The starting design was a nanobody that sat against the bacterial thiol:disulfide interchange protein DsbE mainly through its CDR3 loop, with support from CDR2 and the framework. All structures and changes in binding described here came from calculation, not from experiment.

DsbE target: MLTQGKPVLLSVWATWCPACRAEHQYLNRLAAQGIRIVGLNYKDDRAKAIAWLRELGNPYALSLSDGDGMLGLDLGVYGAPETFLIDGKGIIRYRHAGDLNDRVWESEIRPLWDKYSKEAGQ

Starting nanobody: EVQLVESGGGLVQPGGSLTLSCAASGFTVSDRPMAWYRQAPGKKRELVAGINTGGETGYMDSVKGRFTISRDNAKNSVYLQMNSLRAEDTAVYYCAAREPERVFSHYWGQGTLVTVSS

Modelled complex:
Amino acid sequence: MLTQGKPVLLSVWATWCPACRAEHQYLNRLAAQGIRIVGLNYKDDRAKAIAWLRELGNPYALSLSDGDGMLGLDLGVYGAPETFLIDGKGIIRYRHAGDLNDRVWESEIRPLWDKYSKEAGQ
Amino acid sequence: EVQLVESGGGLVQPGGSLTLSCAASGFTVSDRPMAWYRQAPGKKRELVAGINTGGETGYMDSVKGRFTISRDNAKNSVYLQMNSLRAEDTAVYYCAAREPERVFSHYWGQGTLVTVSS
């Protein structure tokens, strides 16, 4: 369901989170490049989250509301932002706590993204 | 083989207390998120309480302040202390362990019935 046979980034975010605002433009750029991003709106107000996405752009192919934080708890999330690389089989391959930026993407995530994108095509 | 065995369910009066236990085998309970779910007749299974590998806990709103999830690593067990029980807490309670590698995928116990009735 979440992956549909291909890798995704699961982005844990919230409107109360300053680092989430700082990374948002970067997420928009990745989404524009075709990177599929699923948002988990962690312990947040749904109306504020909708307004945020209208104001700053919506990088998410799918947005999950997690107002009570129980989905985040299942993932072992300690706060926002966090980014998970999930492959096409639903397996967590990488986890980054903190804001996503060019260094983290290019050095840590992109090699794995490319690997699991190729595996999904085979 | 992963196994989860729940116990401690039963019949209790409103306002009463029960402690549910979940004995795990085939893995260490501190190595993955653990949770209690419940399912009342005719309703969907719902997440009641969870504890992550770091020991942080979370609860559904209707049980906050009344239920406590805890973990005993020496006994490889997870507990749900249920206080101030209400008729709406009547359900089969299930222990769940997240698969370590798969997002939102769980192993389940067989369940233990809690009935809150006068």

Residues are numbered sequentially along each chain, not by an antibody scheme. In CDR3, R98 and H106 hydrogen-bonded to target D74, while F104 lay against target L71, D74 and L75, all in a helical segment. Binder E101, R102 and V103 formed hydrogen bonds to the target backbone at I92, K89 and G90, respectively. In CDR2, N52 touched target L73 and E56 touched target Y78, and framework L47 rested on target M70.

Each mutant was built from and compared with the reference, the best design up to that point.

## Mutant 1: E101G

Binder E101 shared a backbone-to-backbone hydrogen bond with target I92. Replacing it with glycine left predicted binding about the same, and the starting design remained the reference. The bond persisted, and binder R102 gained a contact with target I91. A main-chain bond needs no side chain, which probably explained the tolerance.

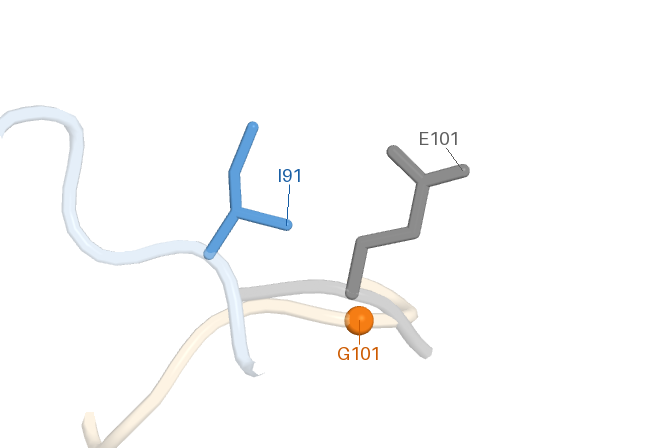
E101G beside target I91, with the old side chain in gray, the new residue in orange and the target in blue. Only one of the repeated predictions is pictured each time, with dashes for its possible hydrogen bonds; only those that persist from model to model count as bonds in the text.

## Mutant 2: Y59E/F104V/H106Y

Y59 in CDR2 grazed target M70, F104 covered target L71, D74 and L75, and H106 hydrogen-bonded to D74. The triple replacement was disfavored by the calculation and was dropped. No reliable pose emerged. Valine may have been too small to cover the helix as phenylalanine had, but its effect could not be separated from the others.

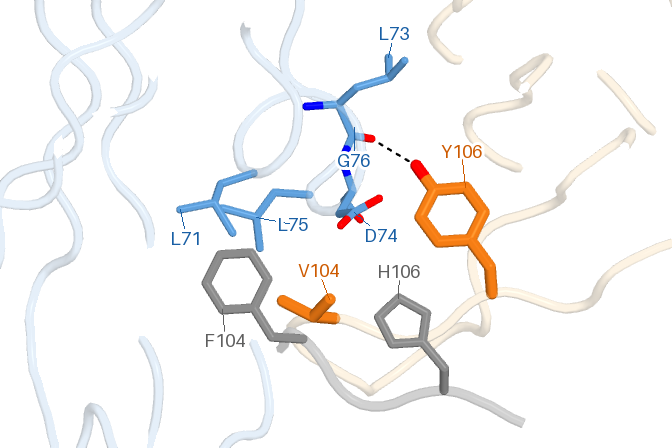
F104V and H106Y with target L71, L73, D74, L75 and G76.

## Mutant 3: E56L/Y59R/V103Q

Binder E56 leaned on target Y78 and binder Y59 skimmed target M70, while V103 in CDR3 nestled against target I86 and G90. These replacements were together predicted to weaken binding and were not kept. The mutant could not be placed with confidence. A polar glutamine among nonpolar target residues was one plausible cause.

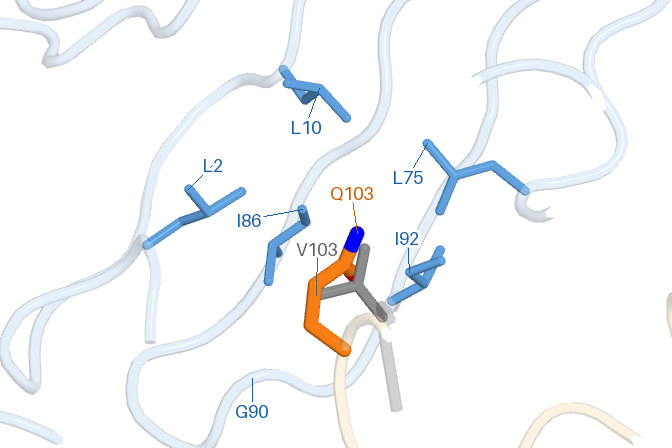
V103Q among target L2, L10, L75, I86, G90 and I92.

## Mutant 4: G58F

G58 in CDR2 made only glancing contact with target M70 and L73. Phenylalanine here was predicted to diminish binding, so glycine stayed. Without a dependable pose the cause was uncertain: the ring may have lacked room, or the loop may have needed glycine's backbone freedom.

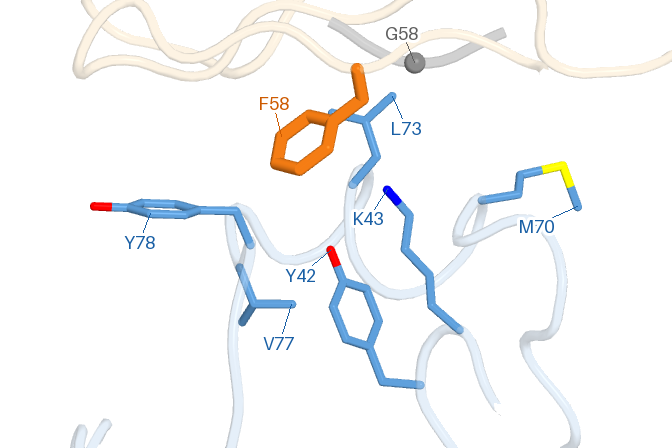
G58F with target Y42, K43, M70, L73, V77 and Y78.

## Mutant 5: E101Y

Tyrosine replaced binder E101, whose backbone bonded to that of target I92. The calculation showed no clear preference, and the reference stood. The bond survived, while binder R102 reached target I91 and binder V103 reached target L75. Since glutamate, glycine and tyrosine fared alike, this position seemed to work through its main chain.

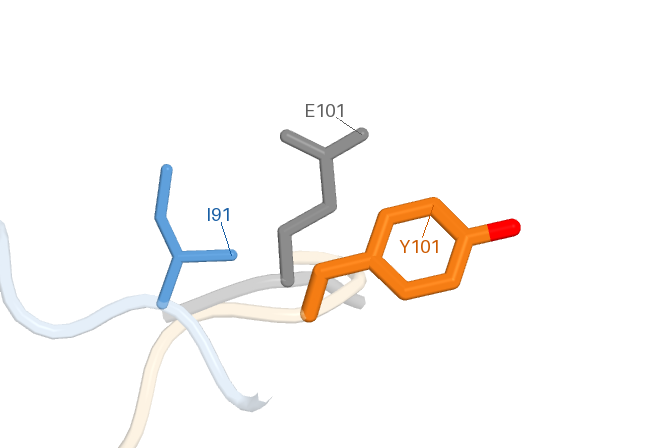
E101Y next to target I91.

## Mutant 6: R102W/V103L/H106D

In CDR3, R102 hydrogen-bonded to the backbone of target K89, V103 fitted against target I86 and G90, and H106 bonded to target D74. The calculation disfavored the combined replacement, which was set aside. It gave no trustworthy pose. Aspartate could have been repelled by target D74, or the bulkier residues could have crowded the target loop.

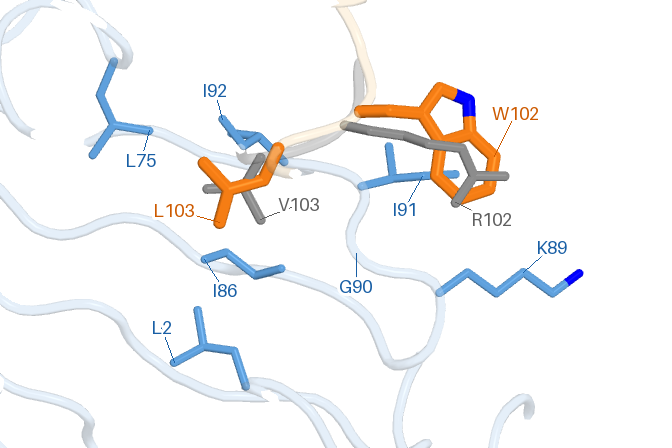
V103L and R102W with target residues including I86, K89, G90, I91 and I92.

## Mutant 7: E56Y

E56 in CDR2, which rested against target Y78, became tyrosine. Predicted binding was essentially unchanged, and glutamate was retained. The new ring also lay on Y78. Elsewhere, binder R102 touched target I91, and framework D61 came close to the like-charged target D68. These effects may have offset one another, or each may have been minor.

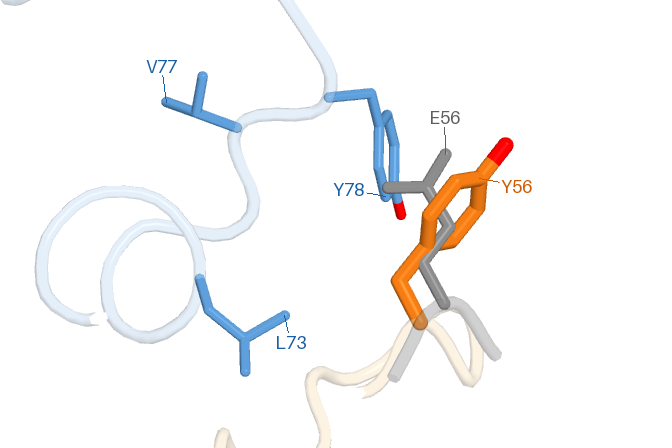
E56Y near target L73, V77 and Y78.

## Mutant 8: E99I

E99 lay in CDR3 but had no consistent contact with the target. Isoleucine in its place was predicted to strengthen binding, and this mutant became the reference. I99 made no lasting contact either. Binder R102 gained contact with target I91, but it had also done so in neutral mutants, so the contacts did not explain the result. An indirect effect on loop shape or charge was possible.

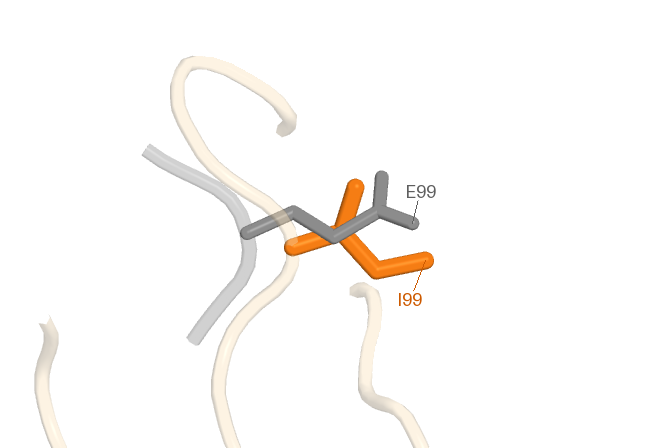
E99I, with no target residue close enough to be drawn.

## Mutant 9: P33F

P33 in CDR1 only brushed target D74. Its replacement by phenylalanine was predicted to boost binding, and P33F joined E99I in the reference. The ring lay against both L73 and D74 of the target. It probably reached across a gap that the compact proline had left open, burying more of the helix surface.

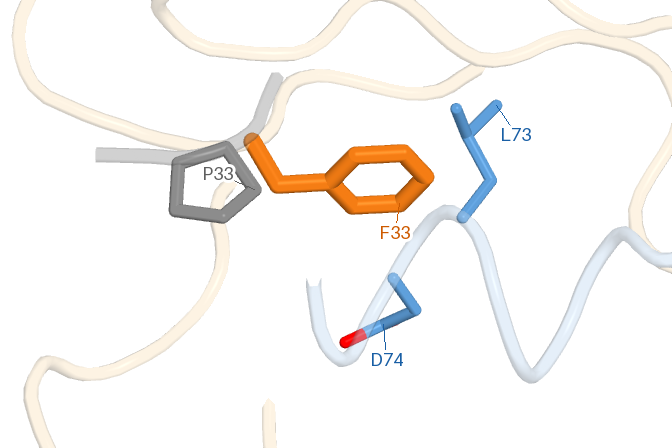
P33F with target L73 and D74.

## Mutant 10: E101G

Glycine again replaced binder E101, which still bonded to the backbone of target I92 in the new reference. Predicted binding hardly moved, and the replacement was not adopted. G101 kept the hydrogen bond, further suggesting that the side chain contributed little.

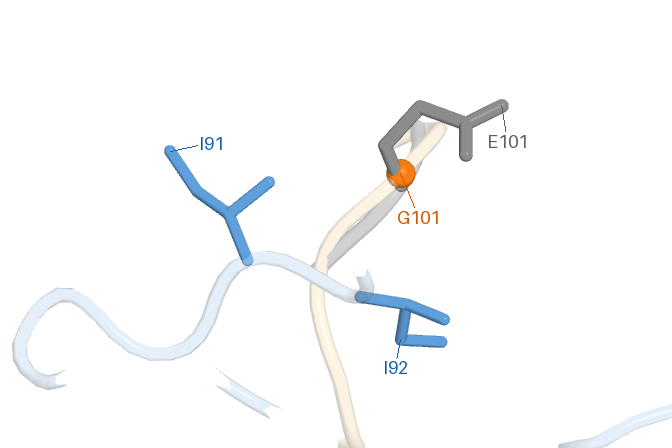
E101G alongside target I91 and I92.

## Mutant 11: R98H

In the reference, binder R98 pressed against target D74 and formed a salt bridge with it. Histidine was disfavored by the calculation, so arginine remained. H98 made only marginal contact with D74, and the salt bridge was gone. Shorter and mostly uncharged at neutral pH, histidine presumably offered neither the reach nor the charge that suited this aspartate.

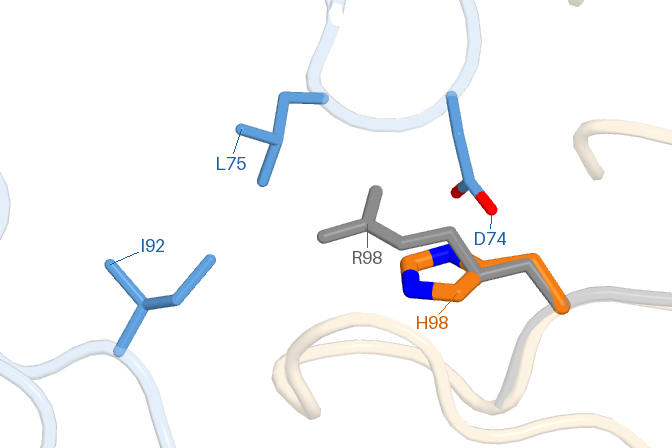
R98H with target D74, L75 and I92.

## Mutant 12: F33S

Serine replaced binder F33, whose ring covered target L73 and D74. The change was predicted to weaken binding and was discarded. S33 hydrogen-bonded to the backbone of D74, but the ring's contacts disappeared, and binder F104 lost its contact with D74. The new polar bond apparently did not repay the loss of buried surface.

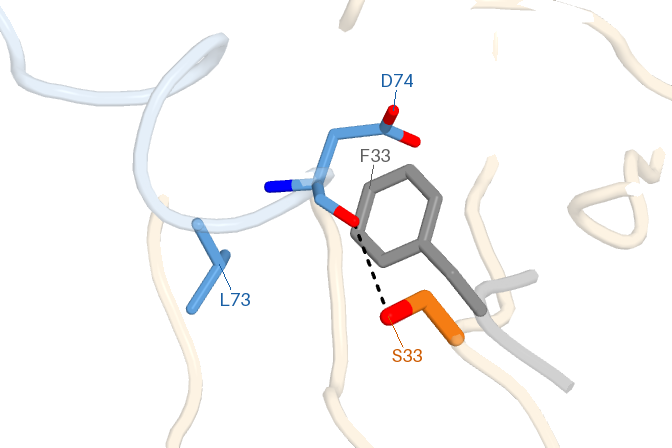
F33S beside target L73 and D74.

## Mutant 13: F33K/E56R/H106Y

Binder F33 lay on target L73 and D74, binder E56 on target Y78, and binder H106 bonded to D74. Replacing all three was predicted to diminish binding greatly, and the reference held. R56 and Y106 preserved the contacts of their predecessors. K33 touched D74 and bonded to its backbone but no longer covered L73, and binder V103 lost a contact with target I92. Loss of the ring at position 33 was the likeliest cause, although this mutant did not isolate it.

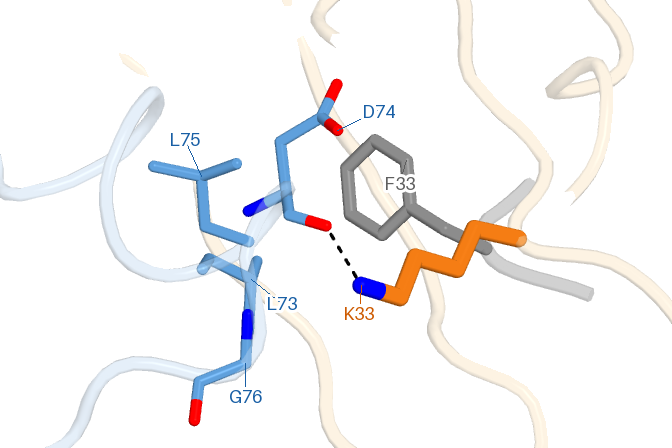
F33K with target L73, D74, L75 and G76.

## Mutant 14: R98L

Binder R98, the salt-bridge partner of target D74, became leucine. The calculation strongly disfavored this mutant, and it was not carried forward. No reliable binding geometry was found. Leucine cannot pair with a carboxylate, so this result and that for histidine both suggested a need for a long, positively charged side chain.

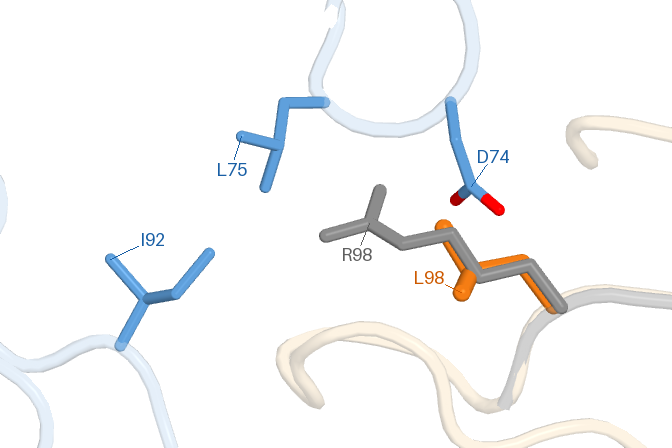
R98L near target D74, L75 and I92.

## Mutant 15: G58L/R98G/F104I

Binder G58 grazed target M70 and L73, while in CDR3 R98 paired with target D74 and F104 spanned target L71, D74 and L75. The combination was predicted to weaken binding severely and was rejected. Its pose was uncertain. Removing the arginine probably contributed, given the single replacements there, but added bulk at 58 or the missing ring at 104 could also have mattered.

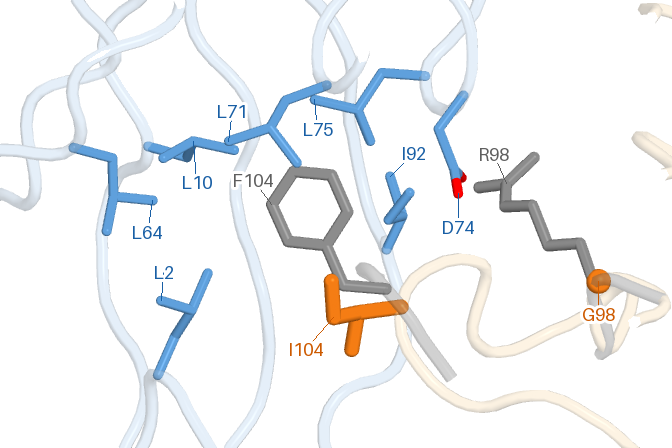
F104I and R98G laid onto the earlier design's pose, with target residues including L71, D74, L75 and I92.

## Mutant 16: H106Y

Binder H106, which hydrogen-bonded to target D74, was changed to tyrosine on its own. The calculation favored this replacement, and it entered the reference. Y106 also bonded to D74, so the contacts alone did not explain the gain; its hydroxyl may have offered better reach or geometry. The same replacement had appeared in disfavored mutants 2 and 13, showing how accompanying changes can conceal a useful one.

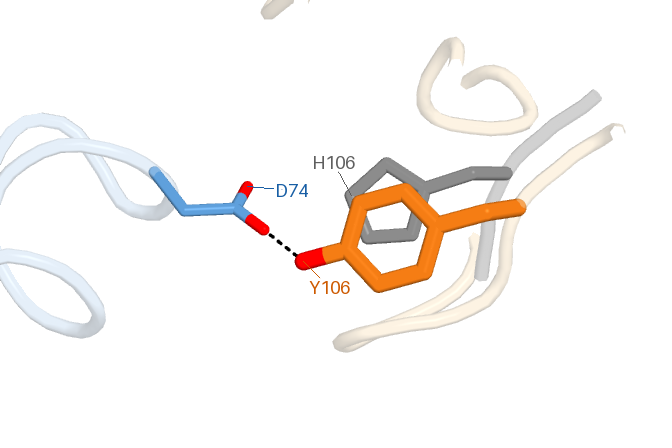
H106Y with target D74.

## Mutant 17: G54A/E56R/E101G

In CDR2, G54 had no stable target contact, and E56 by now both touched and hydrogen-bonded to target Y78. Binder E101 retained its backbone bond to target I92. The three replacements were together predicted to boost binding, and all passed into the reference.

A54 lightly touched Y78, R56 lay against it without the hydrogen bond, and G101 kept its backbone bond. Binder Y106 also settled against target D74. Arginine can interact well with aromatic rings, and glycine might have let CDR3 adjust, but no single replacement could be credited.

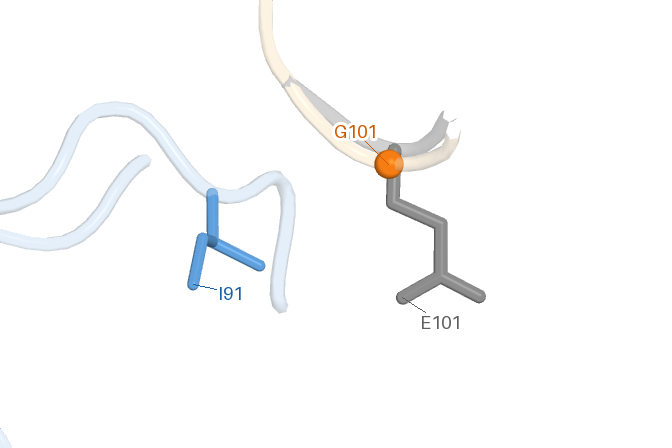
E101G near target I91.

## Mutant 18: F33T

Threonine replaced binder F33, which still lay across target L73 and D74. This was predicted to diminish binding sharply, and phenylalanine was kept. T33 scarcely reached either residue, and binder V103 lost contact with target I92. Like proline, serine and lysine, threonine probably could not supply the broad nonpolar face that suited this part of the helix.

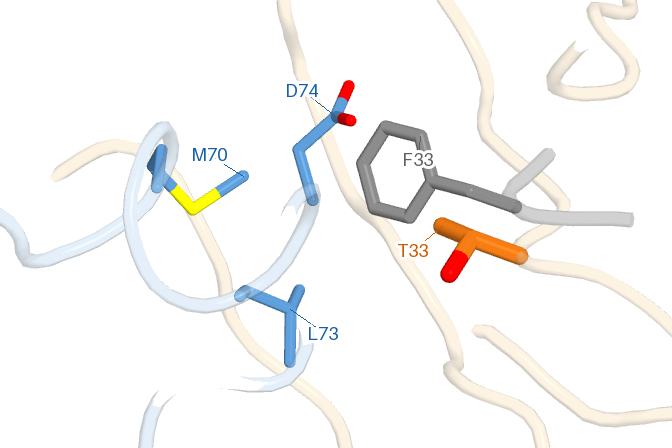
F33T with target M70, L73 and D74.

## The final design and the target's preferences

The best design overall was mutant 17, which carried P33F/G54A/E56R/E99I/E101G/H106Y relative to the start. It was predicted to bind far more strongly than the starting nanobody, and its interface was modelled with confidence.

Final nanobody: EVQLVESGGGLVQPGGSLTLSCAASGFTVSDRFMAWYRQAPGKKRELVAGINTAGRTGYMDSVKGRFTISRDNAKNSVYLQMNSLRAEDTAVYYCAARIPGRVFSYYWGQGTLVTVSS

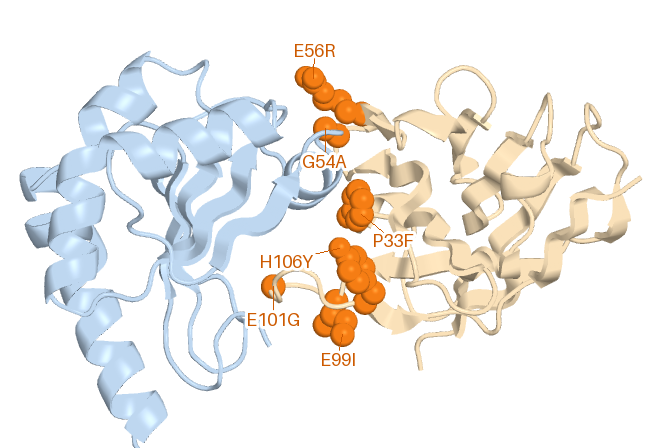
The whole final complex, with the target in pale blue, the binder in pale orange and side chains that differ from the start as orange spheres.

The predictions favored a binder that surrounded target D74 with polar partners while covering the neighboring leucines. Of the residues tried, that meant arginine at binder position 98 for the salt bridge, tyrosine at 106 for a hydrogen bond, and phenylalanine at 33 to lie over target L73 and D74. Binder F104 covered target L71 and L75, and V103 sat among target L2, I86, G90 and I92. Both appeared suited to their nonpolar surroundings, although they were replaced only in combinations, all disfavored.

Along the target loop from K89 to I92, the hydrogen bonds went to the backbone, and binder position 101 tolerated very different side chains. Glutamate, tyrosine and arginine at binder position 56 all kept contact with target Y78. Isoleucine was favored over glutamate at 99 for reasons the contacts did not reveal.

The calculations argued against a short or uncharged residue at binder position 98, a small or polar one at 33, and a bulky one at 58. They also argued against giving up the aromatic cover of the target helix, even in exchange for a new hydrogen bond.